Interviewer: The target is large ribosomal subunit protein eL31, with this sequence: MAPAKKGGEKKKGCFAINEVVTREYTINIHKRIHGVGFKKRAPRALKEIRKFAMKEMGTPDVRIDTRLNKAVWAKGIRNVPYRIRVRLSRKRNEDEDSPNKLYTLVTYVPVTTFKNLQTVNVDEN

The starting design is a 64-residue minibinder: GMSKAELREDIFYYKIYLREQKKFLKEALAAGDSEENLKKIKHHKGNIRFLKREIKKFKEELAQ

Predicted complex (target, then binder):
């Protein structure tokens, strides 16, 4: 007596396709603000971080966490980090009146070295 | 110059930065007079002065 083969297998086809995702990136601030005068580096760095997040996560609604803002402005208008490690979290927008269903929160990841840091997915609750 | 949409966007974000710098300054003023803390106060004051000036300039440009 042979066991039945797996006829009619149906892959458990319900993957939890989740629009919510979190990834960590290292952003080269210095490269992105090249050519900007010294007087406006901090606000330009934040603008470039938002542009990066829009591109990587596909959301026009990008929100910068206060700790990231503090890190960029910490040494005044002109002295910005050369590189910065960030966590981009795409989340559902709870405001039903918003034109965008999703937004991206950009948070600061403090590191002592950027060596061997790669883009990684992060499991956040 | 900048488009009106760009000016409105910059004003929106610069107001957020200004509010946060004012909060950080208040915290630093409450923390005492260490050398390190006095540097923080100096940076926050300079950032606030810059942000106020730029917001005013952007609003004037927006009004044409």
């Amino acid at each position: 007596m042979a066991p039945a083969k797996k006829g009619g297998e149906k892959k458990k086809g319900c993957f939890a396709i989740n629009e919510v995702v979190t990834r960590e990136y290292t952003i080269n601030i210095h490269k992105r603000i090249h050519g900007v005068g010294f007087k406006k580096r901090a606000p330009r760095a934040l603008k470039e971080i938002r542009k990066f997040a829009m591109k990587e996560m596909g959301t026009p609604d990008v929100r910068i966490d206060t700790r990231l803002n503090k890190a960029v402005w910490a040494k005044g208008i002109r002295n910005v980090p050369y590189r910065i490690r960030v966590r981009l979290s795409r989340k559902r927008n709870e405001d039903e009146d918003s034109p965008n269903k999703l937004y991206t929160l950009v948070t600061y990841v403090p590191v002592t070295t950027f060596k061997n840091l790669q883009t990684v997915n992060v499991d956040e609750n | 110059g900048m488009s009106k949409a760009e000016l409105r966007e910059d004003i929106f974000y610069y107001k957020i930065y200004l509010r946060e710098q004012k909060k950080f300054l208040k915290e630093a003023l409450a923390a005492g007079d260490s050398e390190e803390n006095l540097k923080k106060i100096k940076h926050h004051k300079g950032n606030i002065r810059f942000l106020k000036r730029e917001i005013k300039k952007f609003k004037e440009e927006l009004a044409q």

How does it sit on the target?

Designer: Every structure and outcome here is a computed prediction, with no binding measurements behind it. Two binder helices form the interface. On the first, Y13 lies against the target's R50, Y14 against its P43, and Y17 against its L46 and W73, with a hydrogen bond to R50. Further along, E20 hydrogen-bonds to target T66 and N69, Q21 meets target W73, and F24 rests on target K70.

On the second helix, H43 touches target K75, while N47, F50 and L51 gather around target W73. Binder E54 forms a salt bridge with target K40, which also has the like charge of binder K57 nearby.

Interviewer: What does Y14A do on the first helix?

Designer: The mutant is predicted to bind far more weakly than the start. The tyrosine ring lies against target P43, a common pairing of aromatic and proline rings. With alanine the binder cannot be placed reliably, suggesting that a methyl group covers too little of that surface.

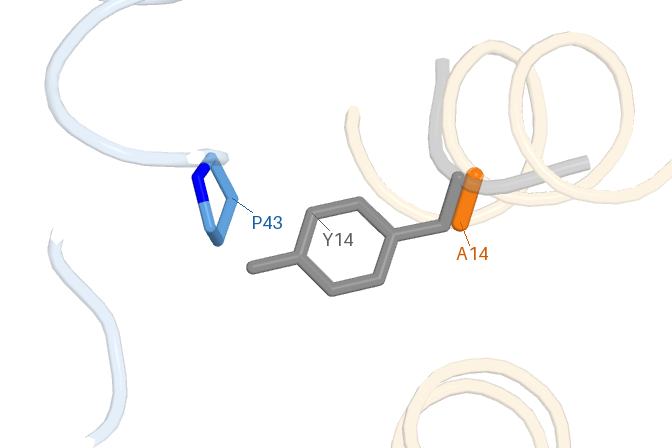
Y14A laid onto the earlier design's pose near target P43, with the old side chain gray, the new one orange and target residues blue. These views use one predicted model apiece and draw its polar contacts as dashes; the text follows the consensus of the predictions, so the two can differ.

Interviewer: And F50I, on the second helix?

Designer: Predicted binding is much weaker. Phenylalanine spans the target's P43, W73 and I77, whereas isoleucine leaves the binder's position uncertain. Both are hydrophobic, so the patch probably needs the reach and flat face of the ring as well.

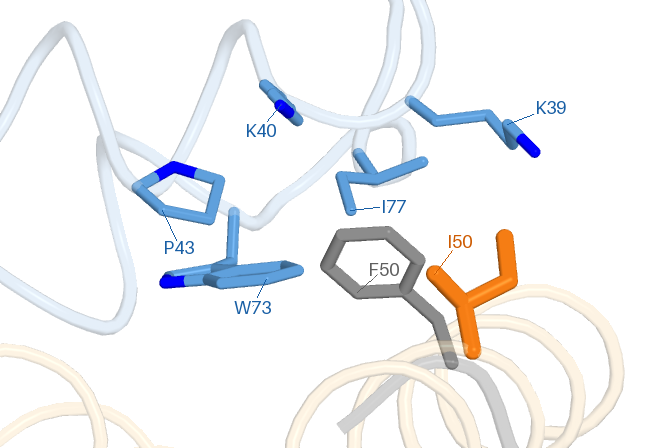
F50I among target K39, K40, P43, W73 and I77.

Interviewer: What happens with E20L?

Designer: It is predicted to bind far more weakly, and no dependable arrangement emerges. Glutamate hydrogen-bonds to target T66 and N69. Leucine's side chain cannot, which likely leaves those polar groups without a partner.

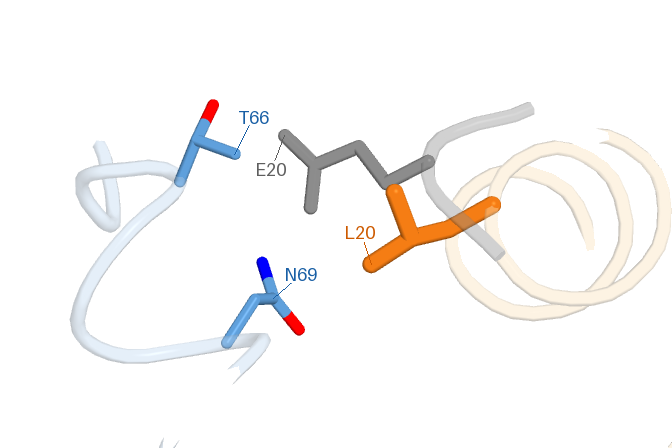
E20L beside target T66 and N69.

Interviewer: How does N47T fare?

Designer: This mutant is expected to bind more weakly. Threonine still touches target W73 but loses asparagine's hydrogen bond to its backbone, perhaps because its polar group has a shorter reach. A new contact between binder F24 and target T66 does not make up the difference.

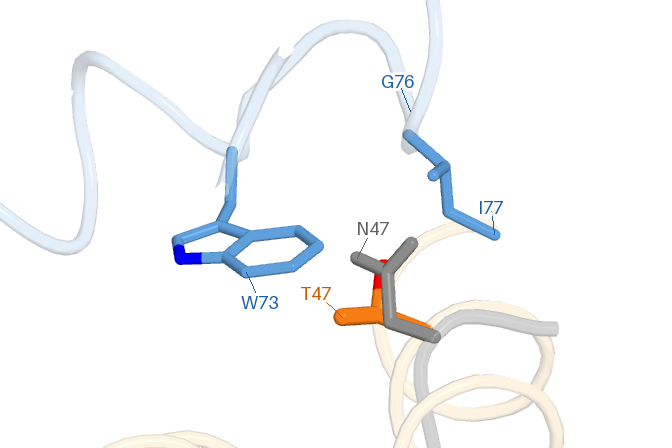
N47T with target W73, G76 and I77.

Interviewer: F24Y adds a hydroxyl. What follows?

Designer: Much weaker predicted binding. The ring stays on target K70 and gains contact with T66, including a hydrogen bond to its backbone. However, binder E20 loses its packing against T66 and its hydrogen bond to target N69. The new bond seems to come at a neighbor's expense.

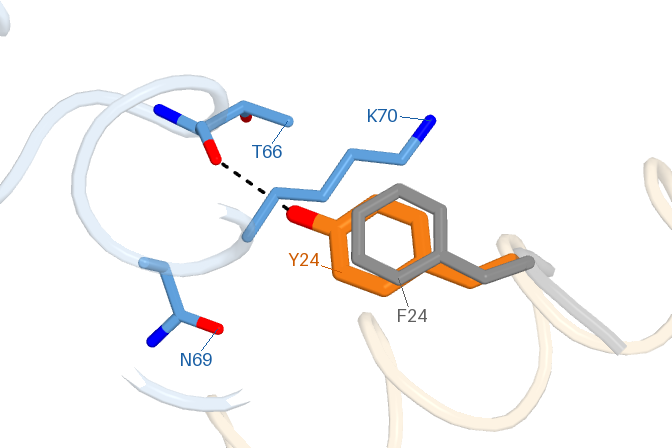
F24Y near target T66, N69 and K70.

Interviewer: What about Q21W?

Designer: It is modelled as binding far more weakly, so the start remains the best design so far. Tryptophan touches target K70 as well as glutamine's partner, W73. Meanwhile binder H43 leaves target K75, and binder N47 loses its bond to the W73 backbone. The bulk may be unseating the second helix.

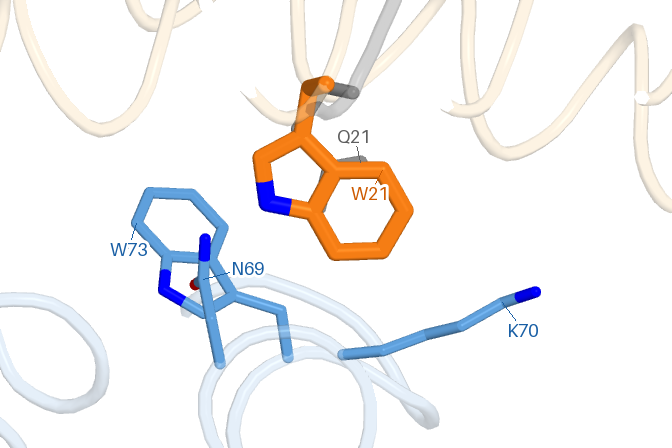
Q21W alongside target N69, K70 and W73.

Interviewer: What does E20D do?

Designer: This mutant is predicted to bind far more tightly and becomes the best design so far. Aspartate carries the same charge on a chain one carbon shorter. It still touches target T66 and hydrogen-bonds to N69, though the bond to T66 goes.

Elsewhere, binder E9 gains a salt bridge with target R50, binder Y13 a hydrogen bond to the target's V62 backbone, and binder F24 a contact with T66. The shorter side chain may let the whole helix settle better. D20 is carried forward.

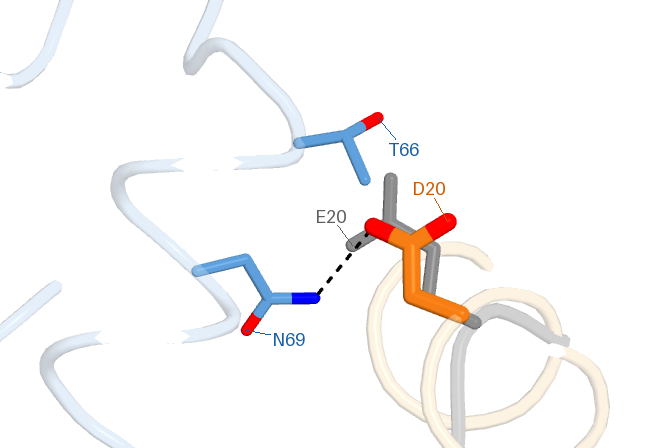
E20D next to target T66 and N69.

Interviewer: On that background, how does Y17A compare?

Designer: Binding is predicted to be far weaker. Here the tyrosine touches target P43, L46, N69 and W73 and hydrogen-bonds to R50. Alanine yields no trustworthy placement, presumably because it hollows out the middle of the interface.

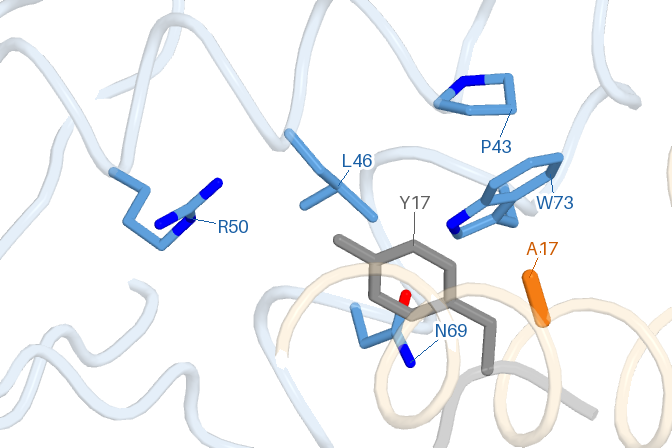
Y17A amid target P43, L46, R50, N69 and W73.

Interviewer: What about F50H?

Designer: The mutant is predicted to bind more weakly. Phenylalanine contacts target K40, P43, W73 and I77. Histidine keeps only I77 of these, and instead meets K39 and hydrogen-bonds to its backbone. The binder also loses the salt bridges made by E9 and E54, and Y13's bond to target V62. A smaller, more polar ring seems a poor match for this largely hydrophobic patch.

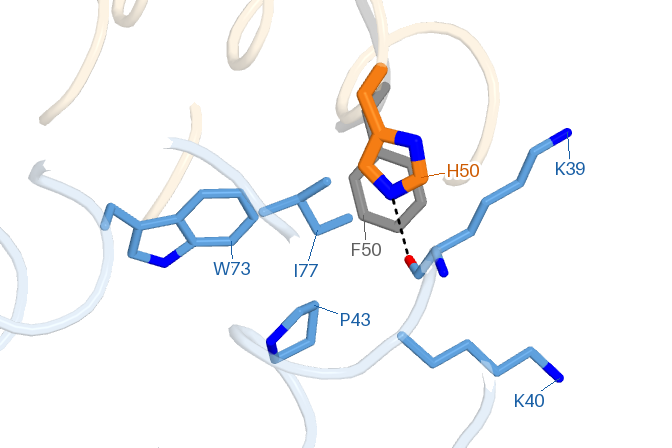
F50H with target K39, K40, P43, W73 and I77.

Interviewer: And Y17L?

Designer: It is expected to bind much more weakly, with the binder's position left unresolved. Leucine offers more hydrophobic surface than alanine, but lacks both the ring that meets target W73 and the hydroxyl for bonding to R50. Neither substitution separates the importance of those two features.

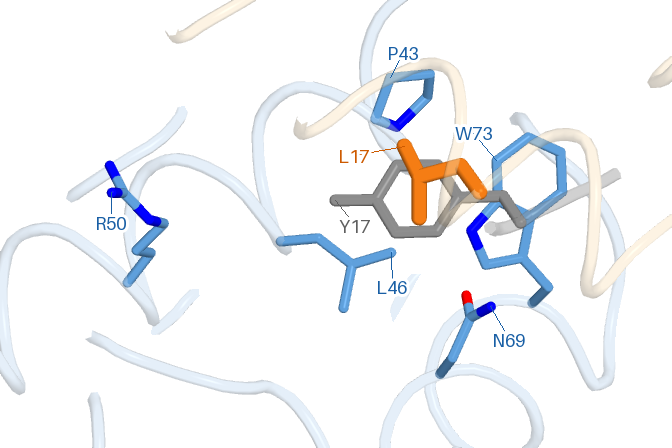
Y17L among target P43, L46, R50, N69 and W73.

Interviewer: What comes of R19L on the first helix?

Designer: Weaker binding is predicted. Arginine only grazes target T66, and leucine makes no consistent contact. Binder D20 gains a hydrogen bond to T66 while binder F24 loses touch with it. These small shifts do not clearly explain the result.

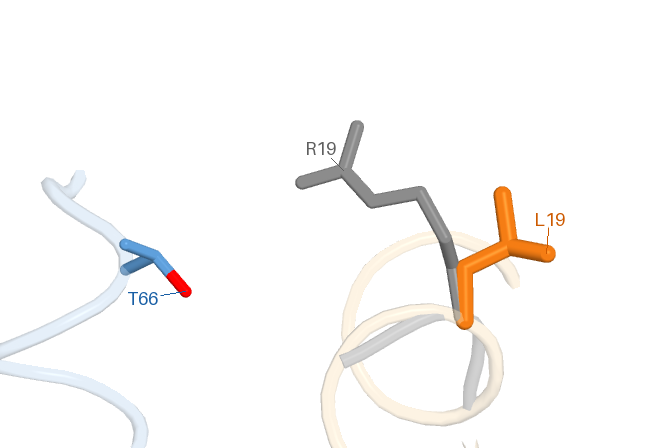
R19L near target T66.

Interviewer: How does F24E turn out?

Designer: It is predicted to bind far more weakly. Phenylalanine lies against target T66 and K70. Glutamate could in principle pair with the lysine, yet no reliable complex emerges. Nonpolar contact from the ring probably matters more here than an opposite charge.

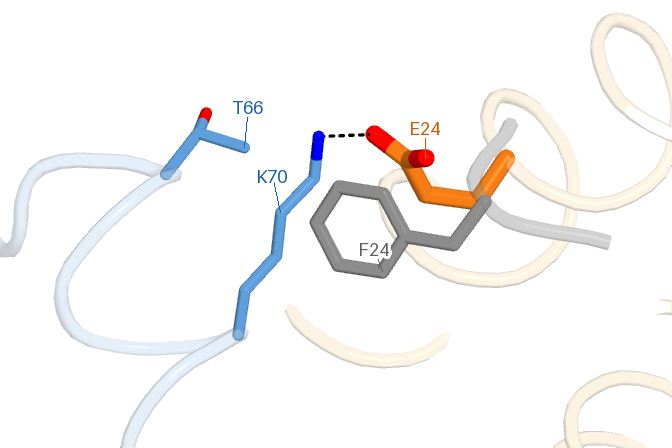
F24E beside target T66 and K70.

Interviewer: What is the effect of Q21N?

Designer: The mutant is predicted to bind more tightly, making E20D+Q21N the best design so far and the one carried forward. Asparagine touches target W73 as glutamine does, while binder F24 gains contact with target N69 and binder H43 with target G76. Taken with the tryptophan result, this suggests that a compact side chain here lets both helices fit more snugly.

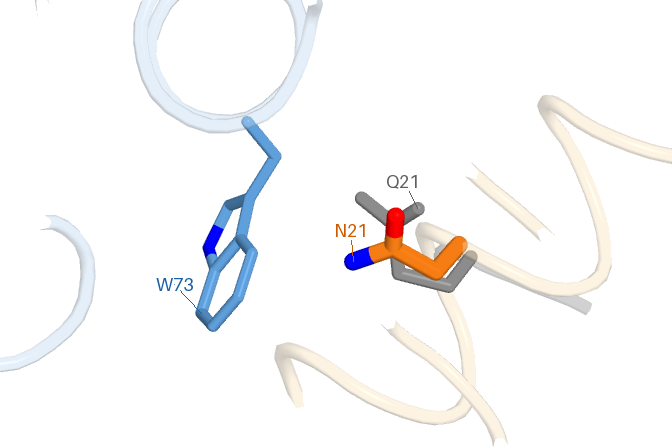
Q21N against target W73.

Interviewer: On the second helix, what does H43T do?

Designer: Predicted binding is about the same. Histidine touches target K75 and G76, threonine only K75, and binder N47 loses a hydrogen bond to the target's I77 backbone. Those contacts appear to contribute little, and H43 stays.

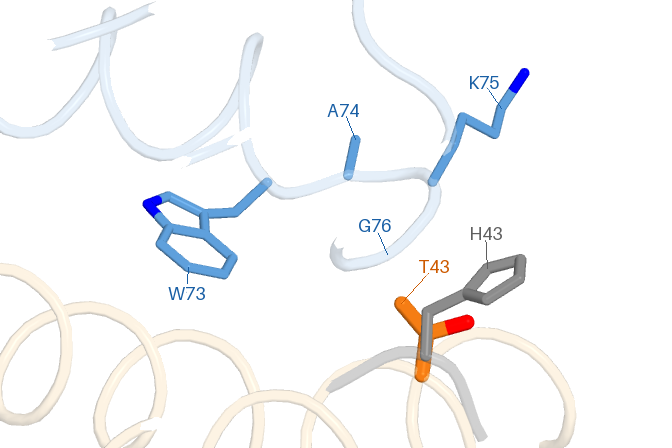
H43T with target W73, A74, K75 and G76.

Interviewer: And I16Y, on the first helix?

Designer: It is predicted to bind about as tightly as the best design so far. Isoleucine just brushes target N69, whereas tyrosine reaches target I64 and hydrogen-bonds to its backbone. That bond may merely repay the cost of displacing water. The substitution is not kept.

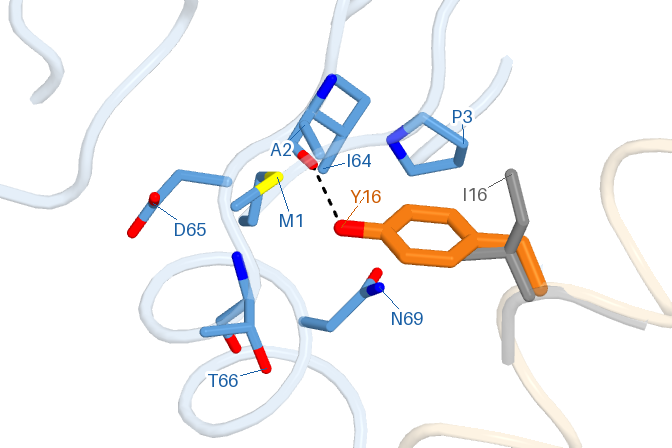
I16Y with target residues including I64, D65, T66 and N69.

Interviewer: What happens with E27N?

Designer: Expected binding hardly changes, and E27 stays. This first-helix glutamate forms a salt bridge with target K70, while asparagine has no lasting contact. Salt bridges open to water often add little net stability, which may be the case here.

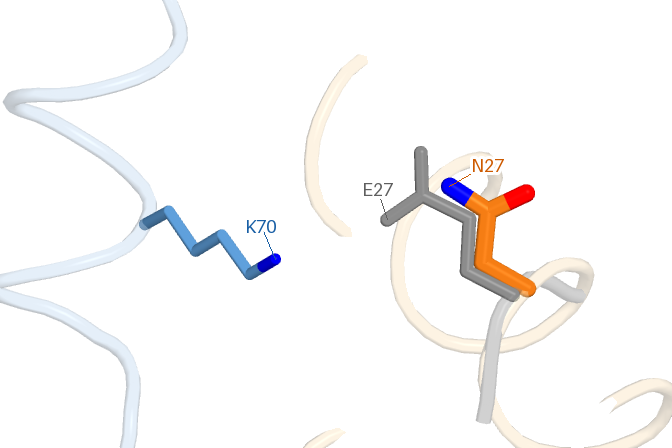
E27N near target K70.

Interviewer: How about Y13S?

Designer: The mutant is predicted to bind about equally well, and is not carried forward. Tyrosine rests against target R50, which serine scarcely reaches. Binder D10 gains a salt bridge with target K47, so either that compensates or the ring contributes little to begin with.

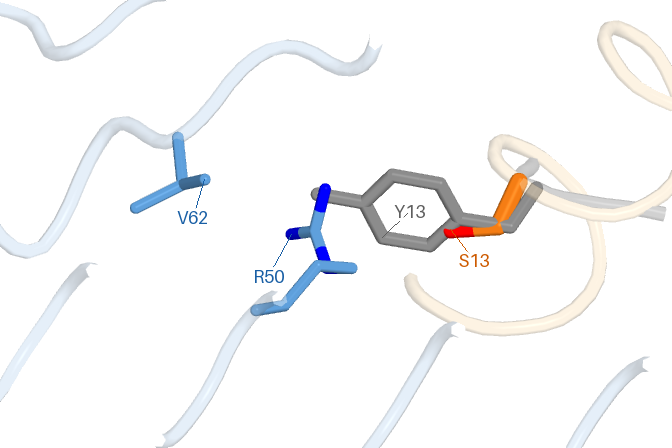
Y13S beside target R50 and V62.

Interviewer: What does H43I give?

Designer: No appreciable change in predicted binding, so histidine remains. Isoleucine keeps the contact with target K75 and trades G76 for A74. Binder N47 loses its contact with G76 and its bond to the target's I77 backbone. As with threonine, the position seems tolerant of different chemistry.

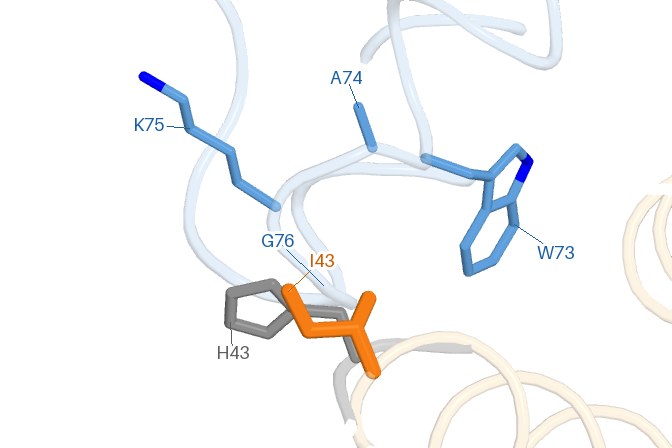
H43I alongside target W73, A74, K75 and G76.

Interviewer: Which design is best overall?

Designer: E20D+Q21N, which has a confidently modelled interface and is predicted to bind far more tightly than the start. Its sequence is: GMSKAELREDIFYYKIYLRDNKKFLKEALAAGDSEENLKKIKHHKGNIRFLKREIKKFKEELAQ

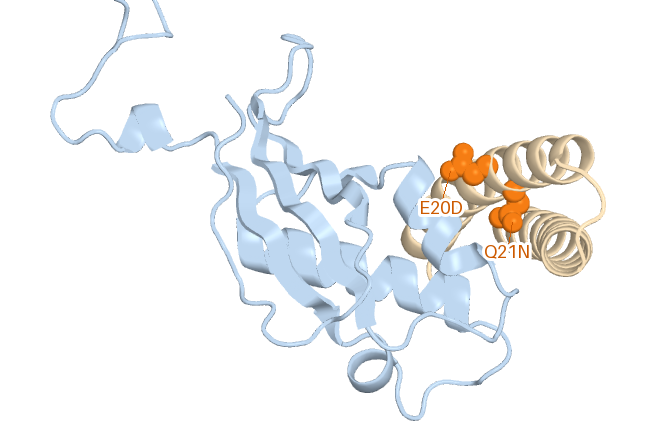
The whole final complex, with the target pale blue, the binder pale orange and the side chains changed by E20D+Q21N as orange spheres.

Interviewer: So what does this target want from a binder?

Designer: The predictions favor aromatic rings over the target surface formed by P43, L46, W73 and I77, supplied by binder Y14, Y17 and F50. They also favor phenylalanine at binder position 24, against target T66, N69 and K70. Among these rings they prefer short polar side chains: aspartate at 20 to hydrogen-bond with target N69, asparagine at 21 beside target W73, and asparagine at 47 to reach the target's backbone.

They argue against replacing those rings with aliphatic or more polar groups, putting leucine at binder position 19 or 20, crowding 21 with tryptophan, or using threonine at 47. Binder positions 13, 16, 27 and 43 tolerate the substitutions tried. An added contact is no guarantee of tighter predicted binding, and the favored substitutions keep a side chain's chemistry while shortening it, apparently letting its neighbors fit better.